A minibinder for the BsuPI domain, edit by edit

The target is an intracellular proteinase inhibitor BsuPI domain-containing protein from Bacillota: MGVSYARAGTLYITLATEKEIYFPGEPVRMYLAKTNFSLLPVTLRYPTTQRYDFSITGPGGEIWRWSADRLFNPVIEQVILGPGQHRLYAAEWPQTTHSGERISPGVYRVTGWNTFSGFGLYPAPSVLIRIIS

The starting design is a 94-residue minibinder: MEEKEIKVNISDPDSVKEALKELADYLDVDISEEEIKELVKSLFEDYKKNKDAYAKIVLLASLFFPIISSAKKKKKGKIRIELPNGEYVILKLD

Predicted starting complex, target first:
Amino acid sequence: MGVSYARAGTLYITLATEKEIYFPGEPVRMYLAKTNFSLLPVTLRYPTTQRYDFSITGPGGEIWRWSADRLFNPVIEQVILGPGQHRLYAAEWPQTTHSGERISPGVYRVTGWNTFSGFGLYPAPSVLIRIIS
Amino acid sequence: MEEKEIKVNISDPDSVKEALKELADYLDVDISEEEIKELVKSLFEDYKKNKDAYAKIVLLASLFFPIISSAKKKKKGKIRIELPNGEYVILKLD
């Protein structure tokens, strides 16, 4: 399991991958958790219906993004996380580019993104994975 | 050199409470019993929503990382997360 975390105030962001080493074509299952590690509520303001994202970066830059083929409504919403509450999201990367092309063996970076306002002021968590030949 | 090992049964709320207390004491991090109670309550509510074993490991790990991050001094050690099938996962305190 690959694991990385980041902090946004009392909100902790955990990124995890099921494995660190994958066979060619093996789905890469990814998890993103946001946790309120306090006794006070945390309010998250979302400008759209999107709640999370994942990206895969290769040697030449970003090759895949979970949101790239998805649509989100521009509806502003606030979500309140009470004390100790989590929100957990999962997705799979099928080891393809945005256009569905196969990737080369090598090292790739998985990054987990939150989409609430102000998240860009904090480092996004990431893990390295290896696709073997 | 002394290396701390904290054992936790992922399926046992009392084991999780004790592991959080033990970790906080080891790292000299202040956490109240009220905070521990709320964190464990929320964890087990989320377990009901997520039957995936890896999802549960991620949720549990999400409670240890804030304590590790809050430590004033780095200490060596590990957390051994014991799974229902007899397997385990290691989190290092580095």
């Amino acid at each position: 399991m690959g694991v990385s975390y980041a902090r946004a105030g009392t909100l902790y962001i955990t990124l995890a991958t099921e494995k660190e080493i994958y066979f060619p074509g093996e789905p890469v299952r990814m998890y993103l958790a946001k946790t309120n590690f306090s006794l006070l509520p945390v309010t998250l303001r979302y400008p759209t219906t999107q709640r999370y994202d994942f990206s895969i970066t290769g040697p030449g830059g970003e090759i895949w993004r979970w949101s790239a083929d998805r649509l989100f409504n521009p509806v502003i919403e606030q979500v309140i996380l009470g004390p100790g509450q989590h929100r957990l999201y999962a997705a799979e990367w099928p080891q393809t580019t945005h256009s569905g092309e196969r990737i080369s063996p090598g090292v790739y970076r998985v990054t987990g993104w939150n989409t609430f306002s102000g998240f860009g002021l904090y480092p996004a968590p990431s893990v390295l994975i290896r696709i073997i030949s | 050199m002394e290396e701390k090992e904290i054992k936790v049964n992922i399926s046992d709320p009392d084991s999780v409470k004790e592991a959080l207390k033990e970790l906080a004491d080891y790292l000299d991090v202040d956490i109240s019993e009220e905070e521990i109670k709320e964190l464990v309550k929320s964890l087990f509510e989320d377990y009901k929503k997520n039957k995936d074993a890896y999802a549960k490991i991620v949720l549990l790990a999400s409670l240890f990382f804030p304590i590790i991050s809050s430590a004033k001094k780095k200490k060596k050690g590990k957390i051994r997360i014991e799974l229902p099938n007899g397997e385990y996962v290691i989190l290092k305190l580095d």

The site is a face of the target's strands and the loops beside it. The binder's helix 3 lies across the strands, meeting target Y5, Y12, T14, Y31, H86 and L88, while helix 2 covers the loop residues F37, L39, P83 and G84. All structures and changes in binding described here come from computation, with nothing measured. Each variant is made from, and compared with, the best design so far, called the template.

Variant 1. In helix 3, binder S69 rests on target Y5, and binder S70 only grazes target Y12. What does S69D/S70N do? Prediction: affinity is higher, and this variant becomes the template. D69 keeps the contact with Y5 and also packs against and hydrogen-bonds to Y12, while N70 just brushes target R7 and Y12. A carboxylate is a good partner for a tyrosine hydroxyl, so D69 is the likelier contributor, but the two edits are not tested apart.

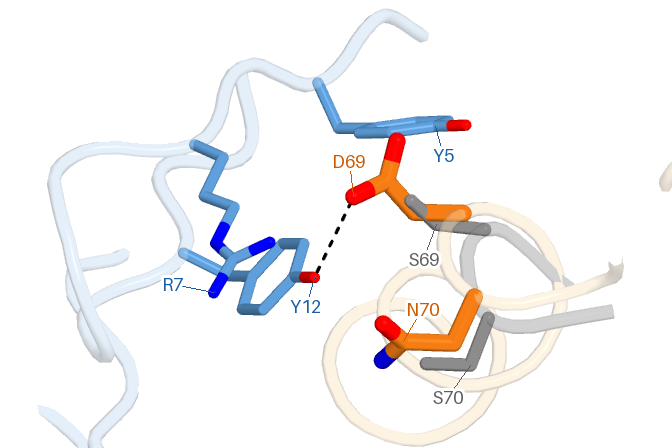
S69D/S70N beside target Y5, R7 and Y12, with old side chains in gray, new ones in orange and target residues in blue. Dashes in these pictures mark polar contacts in a single prediction; only those that persist from model to model count as bonds in the text.

Variant 2. Binder V58, in helix 3, packs against target Y31 and L88, and binder N70 skims target R7 and Y12. How does V58L/N70H compare? Prediction: affinity is lower, so the template stays. L58 leaves L88 and spreads over target T14, A16, Y31, L32 and A33, while H70 hydrogen-bonds to Y12. The broader contact brings no benefit. Leucine may crowd a space that suits valine, although either edit could be responsible.

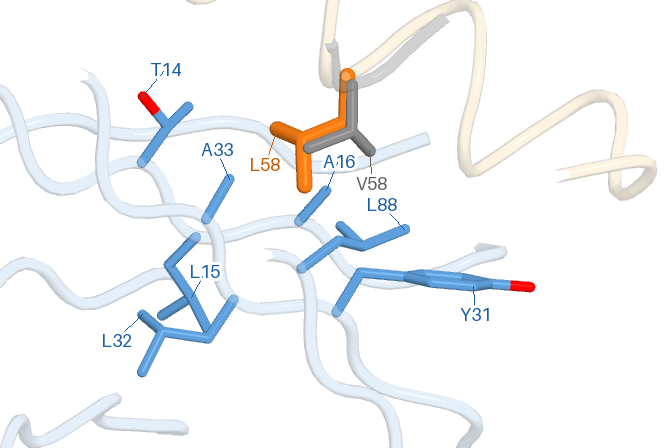
V58L among target T14, A16, Y31, A33 and L88.

Variant 3. Binder A55, in helix 3, makes only glancing contact with target Y31 and L88. What follows from A55V? Prediction: the variant has lower affinity and is set aside. V55 packs on both residues, but binder D52 loses its hydrogen bond to target Y31, and binder E38 comes off target P83. The branched side chain may nudge the binder out of its seat.

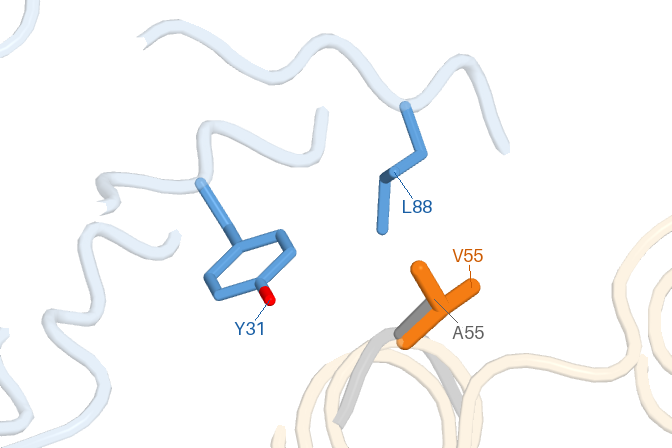
A55V next to target Y31 and L88.

Variant 4. Binder E34, in helix 2, lies against target L39, and binder D69 packs on target Y5 and Y12, hydrogen-bonding to the latter. What is the effect of E34Y/D69H? Prediction: affinity is about the same, and neither edit is kept. Y34 still touches target L39, and H69 lies on both tyrosines without the hydrogen bond. Binder E38 loses contact with target P83. Either the bond to Y12 is dispensable or the two edits offset each other.

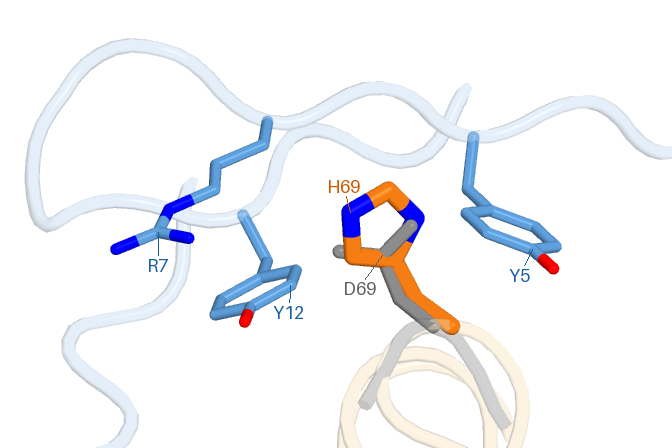
D69H with target Y5, R7 and Y12.

Variant 5. Binder D52, in the loop before helix 3, hydrogen-bonds to target Y31. How does D52L fare? Prediction: there is little change in affinity, and the template stands. L52 gives up the bond and only brushes target R29. Elsewhere, binder S42 meets target Q85 and binder D69 forms a salt bridge with target R7. These gains may compensate, or the lost bond may be worth little because water can take its place.

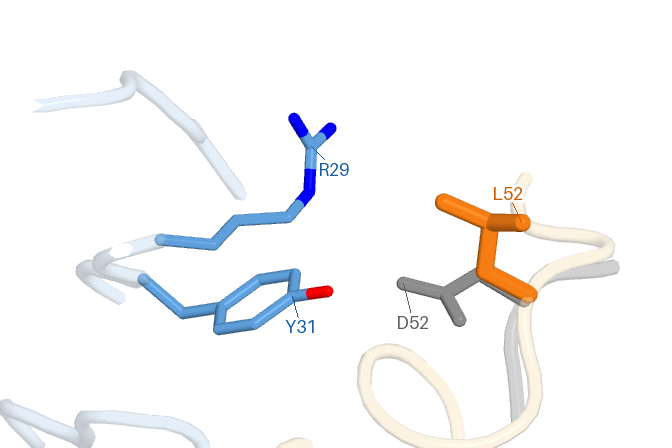
D52L near target R29 and Y31.

Variant 6. What happens with V58G, at the binder valine that sits against target Y31 and L88? Prediction: affinity is far lower, and the edit is dropped. G58 has only faint contact with target M1, T14 and A16. Binder S62 trades its hydrogen bond to target T14 for one to target T35, and new contacts from binder S42 and A55 do not rescue the design. Glycine probably leaves a hollow in the hydrophobic interface, and it also tends to destabilize a helix.

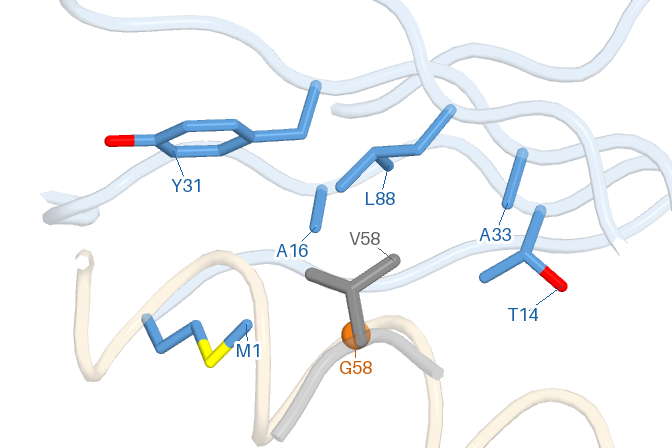
V58G with target M1, T14, A16, Y31 and L88.

Variant 7. Binder I68, in helix 3, is just within reach of target Y5. What does I68T bring? Prediction: affinity is essentially unchanged, so I68 remains. T68 is equally distant from Y5, which suggests that this position adds little to the interface. Binder V58 gains contact with target A16, and binder D69 bonds to target Y5 and R7, without a net benefit.

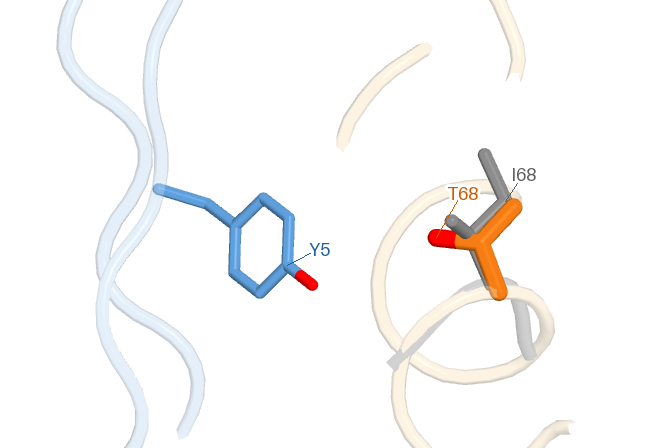
I68T beside target Y5.

Variant 8. Binder D69 lies against target Y5 and Y12 and hydrogen-bonds to Y12. How does D69W alone compare? Prediction: lower affinity results, and D69 stays. W69 covers target Y5, A6, R7 and Y12 but makes no hydrogen bond. The histidine in variant 4 also lacks that bond and is tolerated, albeit alongside another edit, so the bulk of tryptophan at this polar patch may be part of the cost.

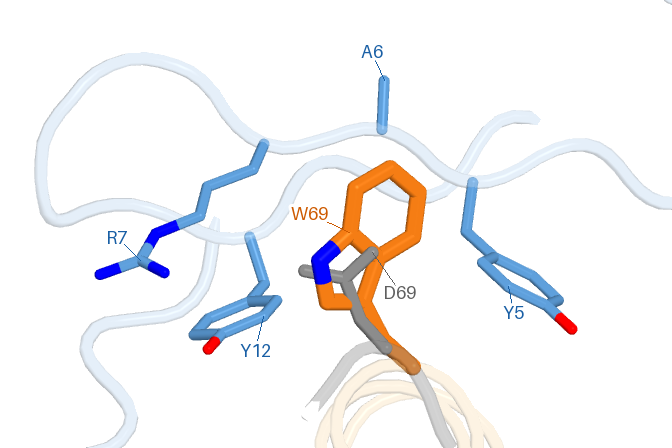
D69W against target Y5, A6, R7 and Y12.

Variant 9. Binder N70 sits at the fringe of target R7 and Y12. What comes of N70L? Prediction: affinity holds about level, and the template is unchanged. L70 only skims target Y12 and F37, while binder D69 pairs with target R7. Leucine seems to lie too far out to bury much hydrophobic surface.

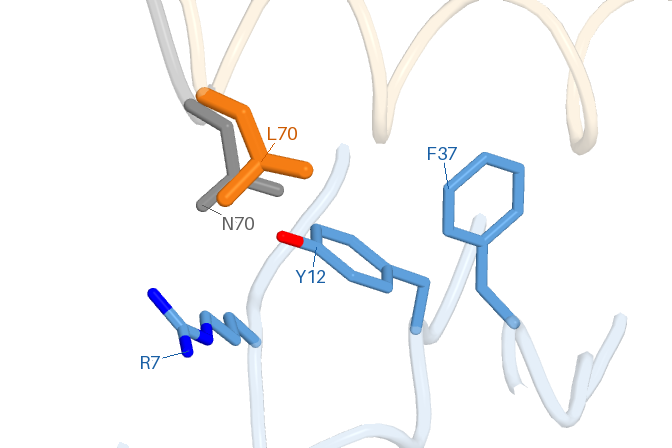
N70L near target R7, Y12 and F37.

Variant 10. Binder S62, in the middle of helix 3, hydrogen-bonds to target T14. What does S62I do? Prediction: affinity is much lower, so serine is retained. I62 packs against target T14, T35 and F37 but cannot make the hydrogen bond. Binder I31 comes off target F37, binder E38 comes off target P83, and binder D46 loses its bond to the backbone of target H86. A branched nonpolar group probably both leaves the threonine hydroxyl unpaired and pushes neighbouring parts of the interface apart.

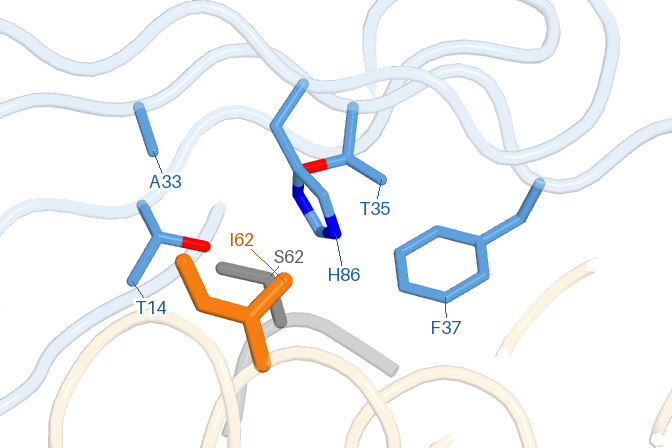
S62I among target T14, T35 and F37.

Variant 11. Binder L59, in helix 3, packs on target H86 and L88, and its backbone hydrogen-bonds to H86. What is the result of L59M? Prediction: affinity is higher, and M59 joins the template. It keeps both interactions with H86, though in this model it no longer packs on L88. Binder A55 now rests on target L88, V58 on target T14 and S42 on target Q85. The flexible, unbranched methionine may let its neighbours settle closer.

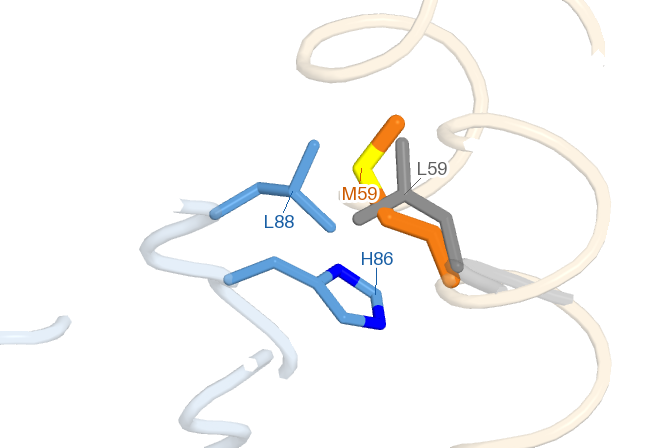
L59M beside target H86 and L88.

Variant 12. Binder S62 hydrogen-bonds to target T14 and touches target T35, while binder N70 grazes target Y12. How does S62N/N70S fare? Prediction: affinity is comparable to the template's, and the pair is not adopted. N62 hydrogen-bonds to T14, T35 and the backbone of target Y12 and A33, and S70 has no lasting contact with the target. The site appears to accept another polar residue at 62. The added bonds may only repay the cost of stripping water from the amide, or the second edit may mask a gain.

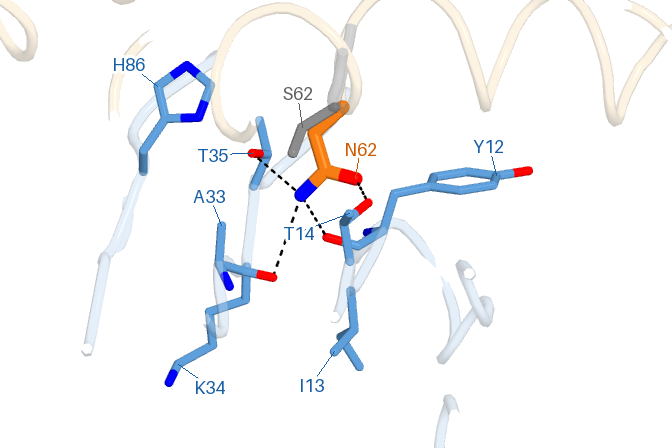
S62N with target Y12, T14, A33 and T35.

Variant 13. The binder's own L39, in helix 2, packs against target F37. What changes with L39Y? Prediction: the variant has higher affinity and becomes the template. Y39 keeps F37, extends to target S38, P83 and G84, and hydrogen-bonds to the backbone of S38. Tyrosine likely suits this spot because its ring can lie against both loops while its hydroxyl finds a polar partner.

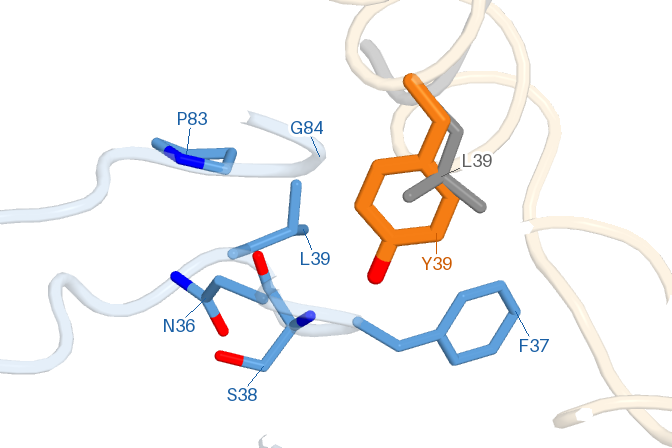
Binder L39Y among target F37, S38, P83 and G84.

Variant 14. In helix 3, binder I57 touches target M1, and binder M59 now packs on target H86 and L88, with its backbone bonded to H86. What about I57V/M59R? Prediction: affinity is lower, and both edits are discarded. V57 and R59 keep those contacts, but binder D46 stops packing on H86. Placing a charge against hydrophobic L88 may be costly, and valine offers M1 less surface, but the effects cannot be separated.

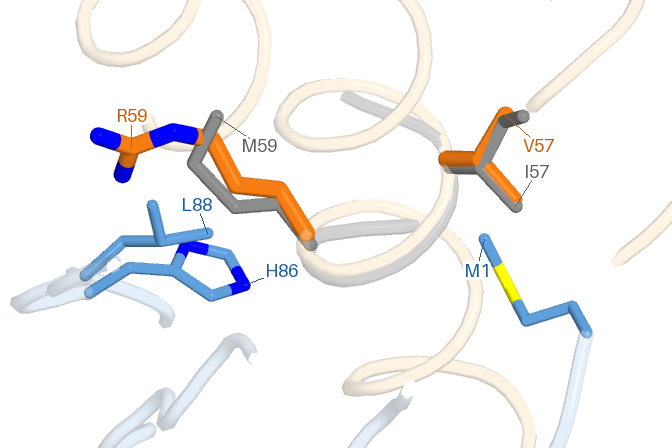
I57V/M59R with target M1, H86 and L88.

Variant 15. Binder E35, in helix 2, rests on target L39. How does E35P compare? Prediction: the edit gives lower affinity and is not kept. P35 still touches target L39, but binder E38 no longer does, and a salt bridge from binder D69 to target R7 does not make up the difference. Proline has a rigid backbone with no amide hydrogen, so it may distort this end of the helix.

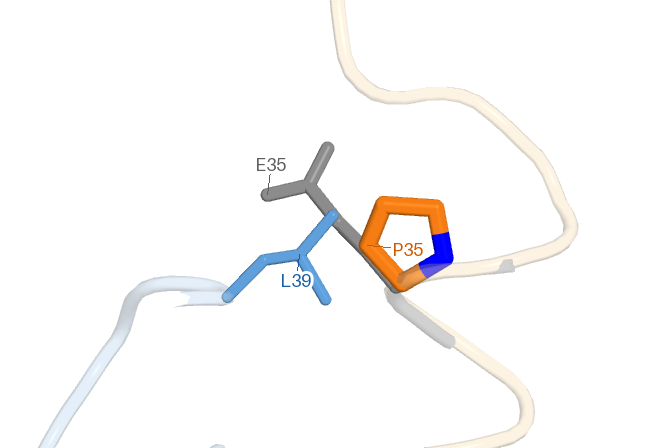
Binder E35P next to target L39.

Variant 16. Binder E38, in helix 2, packs on target L39 and P83. What is the effect of E38D? Prediction: affinity hardly moves, and the template keeps E38. The shorter D38 holds on to target L39 but misses P83, suggesting that this contact is minor. Binder D69 again pairs with target R7, a salt bridge that comes and goes without tracking higher predicted affinity.

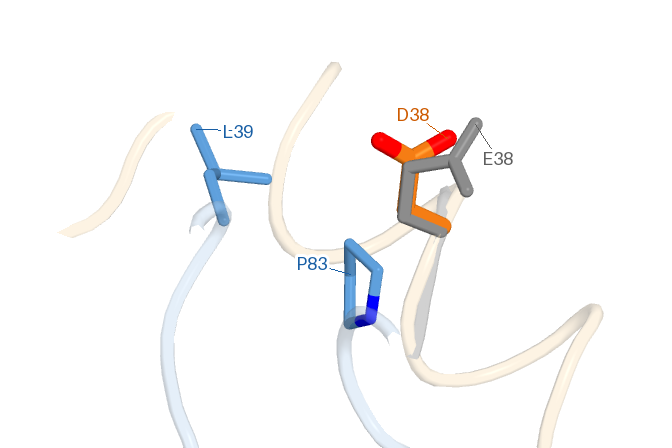
Binder E38D beside target L39 and P83.

The best design carries L39Y/L59M/S69D/S70N. Its predicted affinity is far higher than the starting design's, and its interface is modelled with confidence. Its sequence is: MEEKEIKVNISDPDSVKEALKELADYLDVDISEEEIKEYVKSLFEDYKKNKDAYAKIVMLASLFFPIIDNAKKKKKGKIRIELPNGEYVILKLD

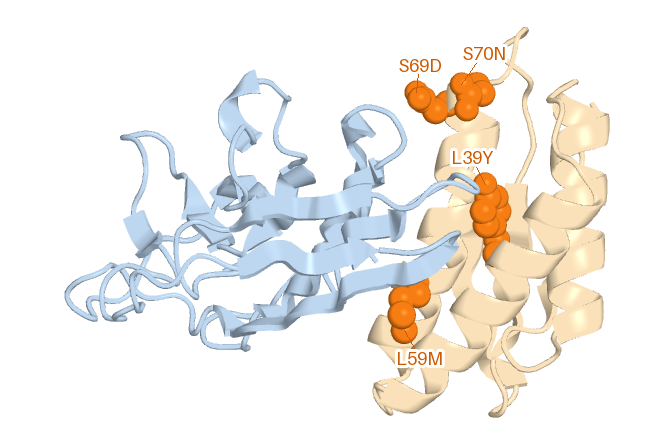
The whole final complex, with the target in pale blue, the binder in pale orange and side chains that differ from the start as orange spheres.

What does this target want from a binder? The predictions favor a closely fitted helix 3 on the strands. Binder position 58 does best with valine against target Y31 and L88, position 55 with a small alanine, and position 59 with methionine against target H86. Position 62 needs a polar side chain able to hydrogen-bond to target T14, such as serine or asparagine. Aspartate suits position 69 beside target Y5 and Y12, though its gain comes paired with S70N. In helix 2, tyrosine at 39 is favored for spanning the target's F37 and P83 loops. Binder Y54, L63, F65 and P66 supply further packing, and S42 and D46 bond to the target's backbone, but none of these is varied.

Binder positions 38, 52, 68 and 70 tolerate the single edits tried, with no predicted gain. The predictions argue against glycine at 58, isoleucine at 62, valine at 55, tryptophan at 69 and proline at 35 and, less certainly, against leucine at 58 and arginine at 59. On this surface they favor side chains that match the space and polarity available over those that simply touch more of the target.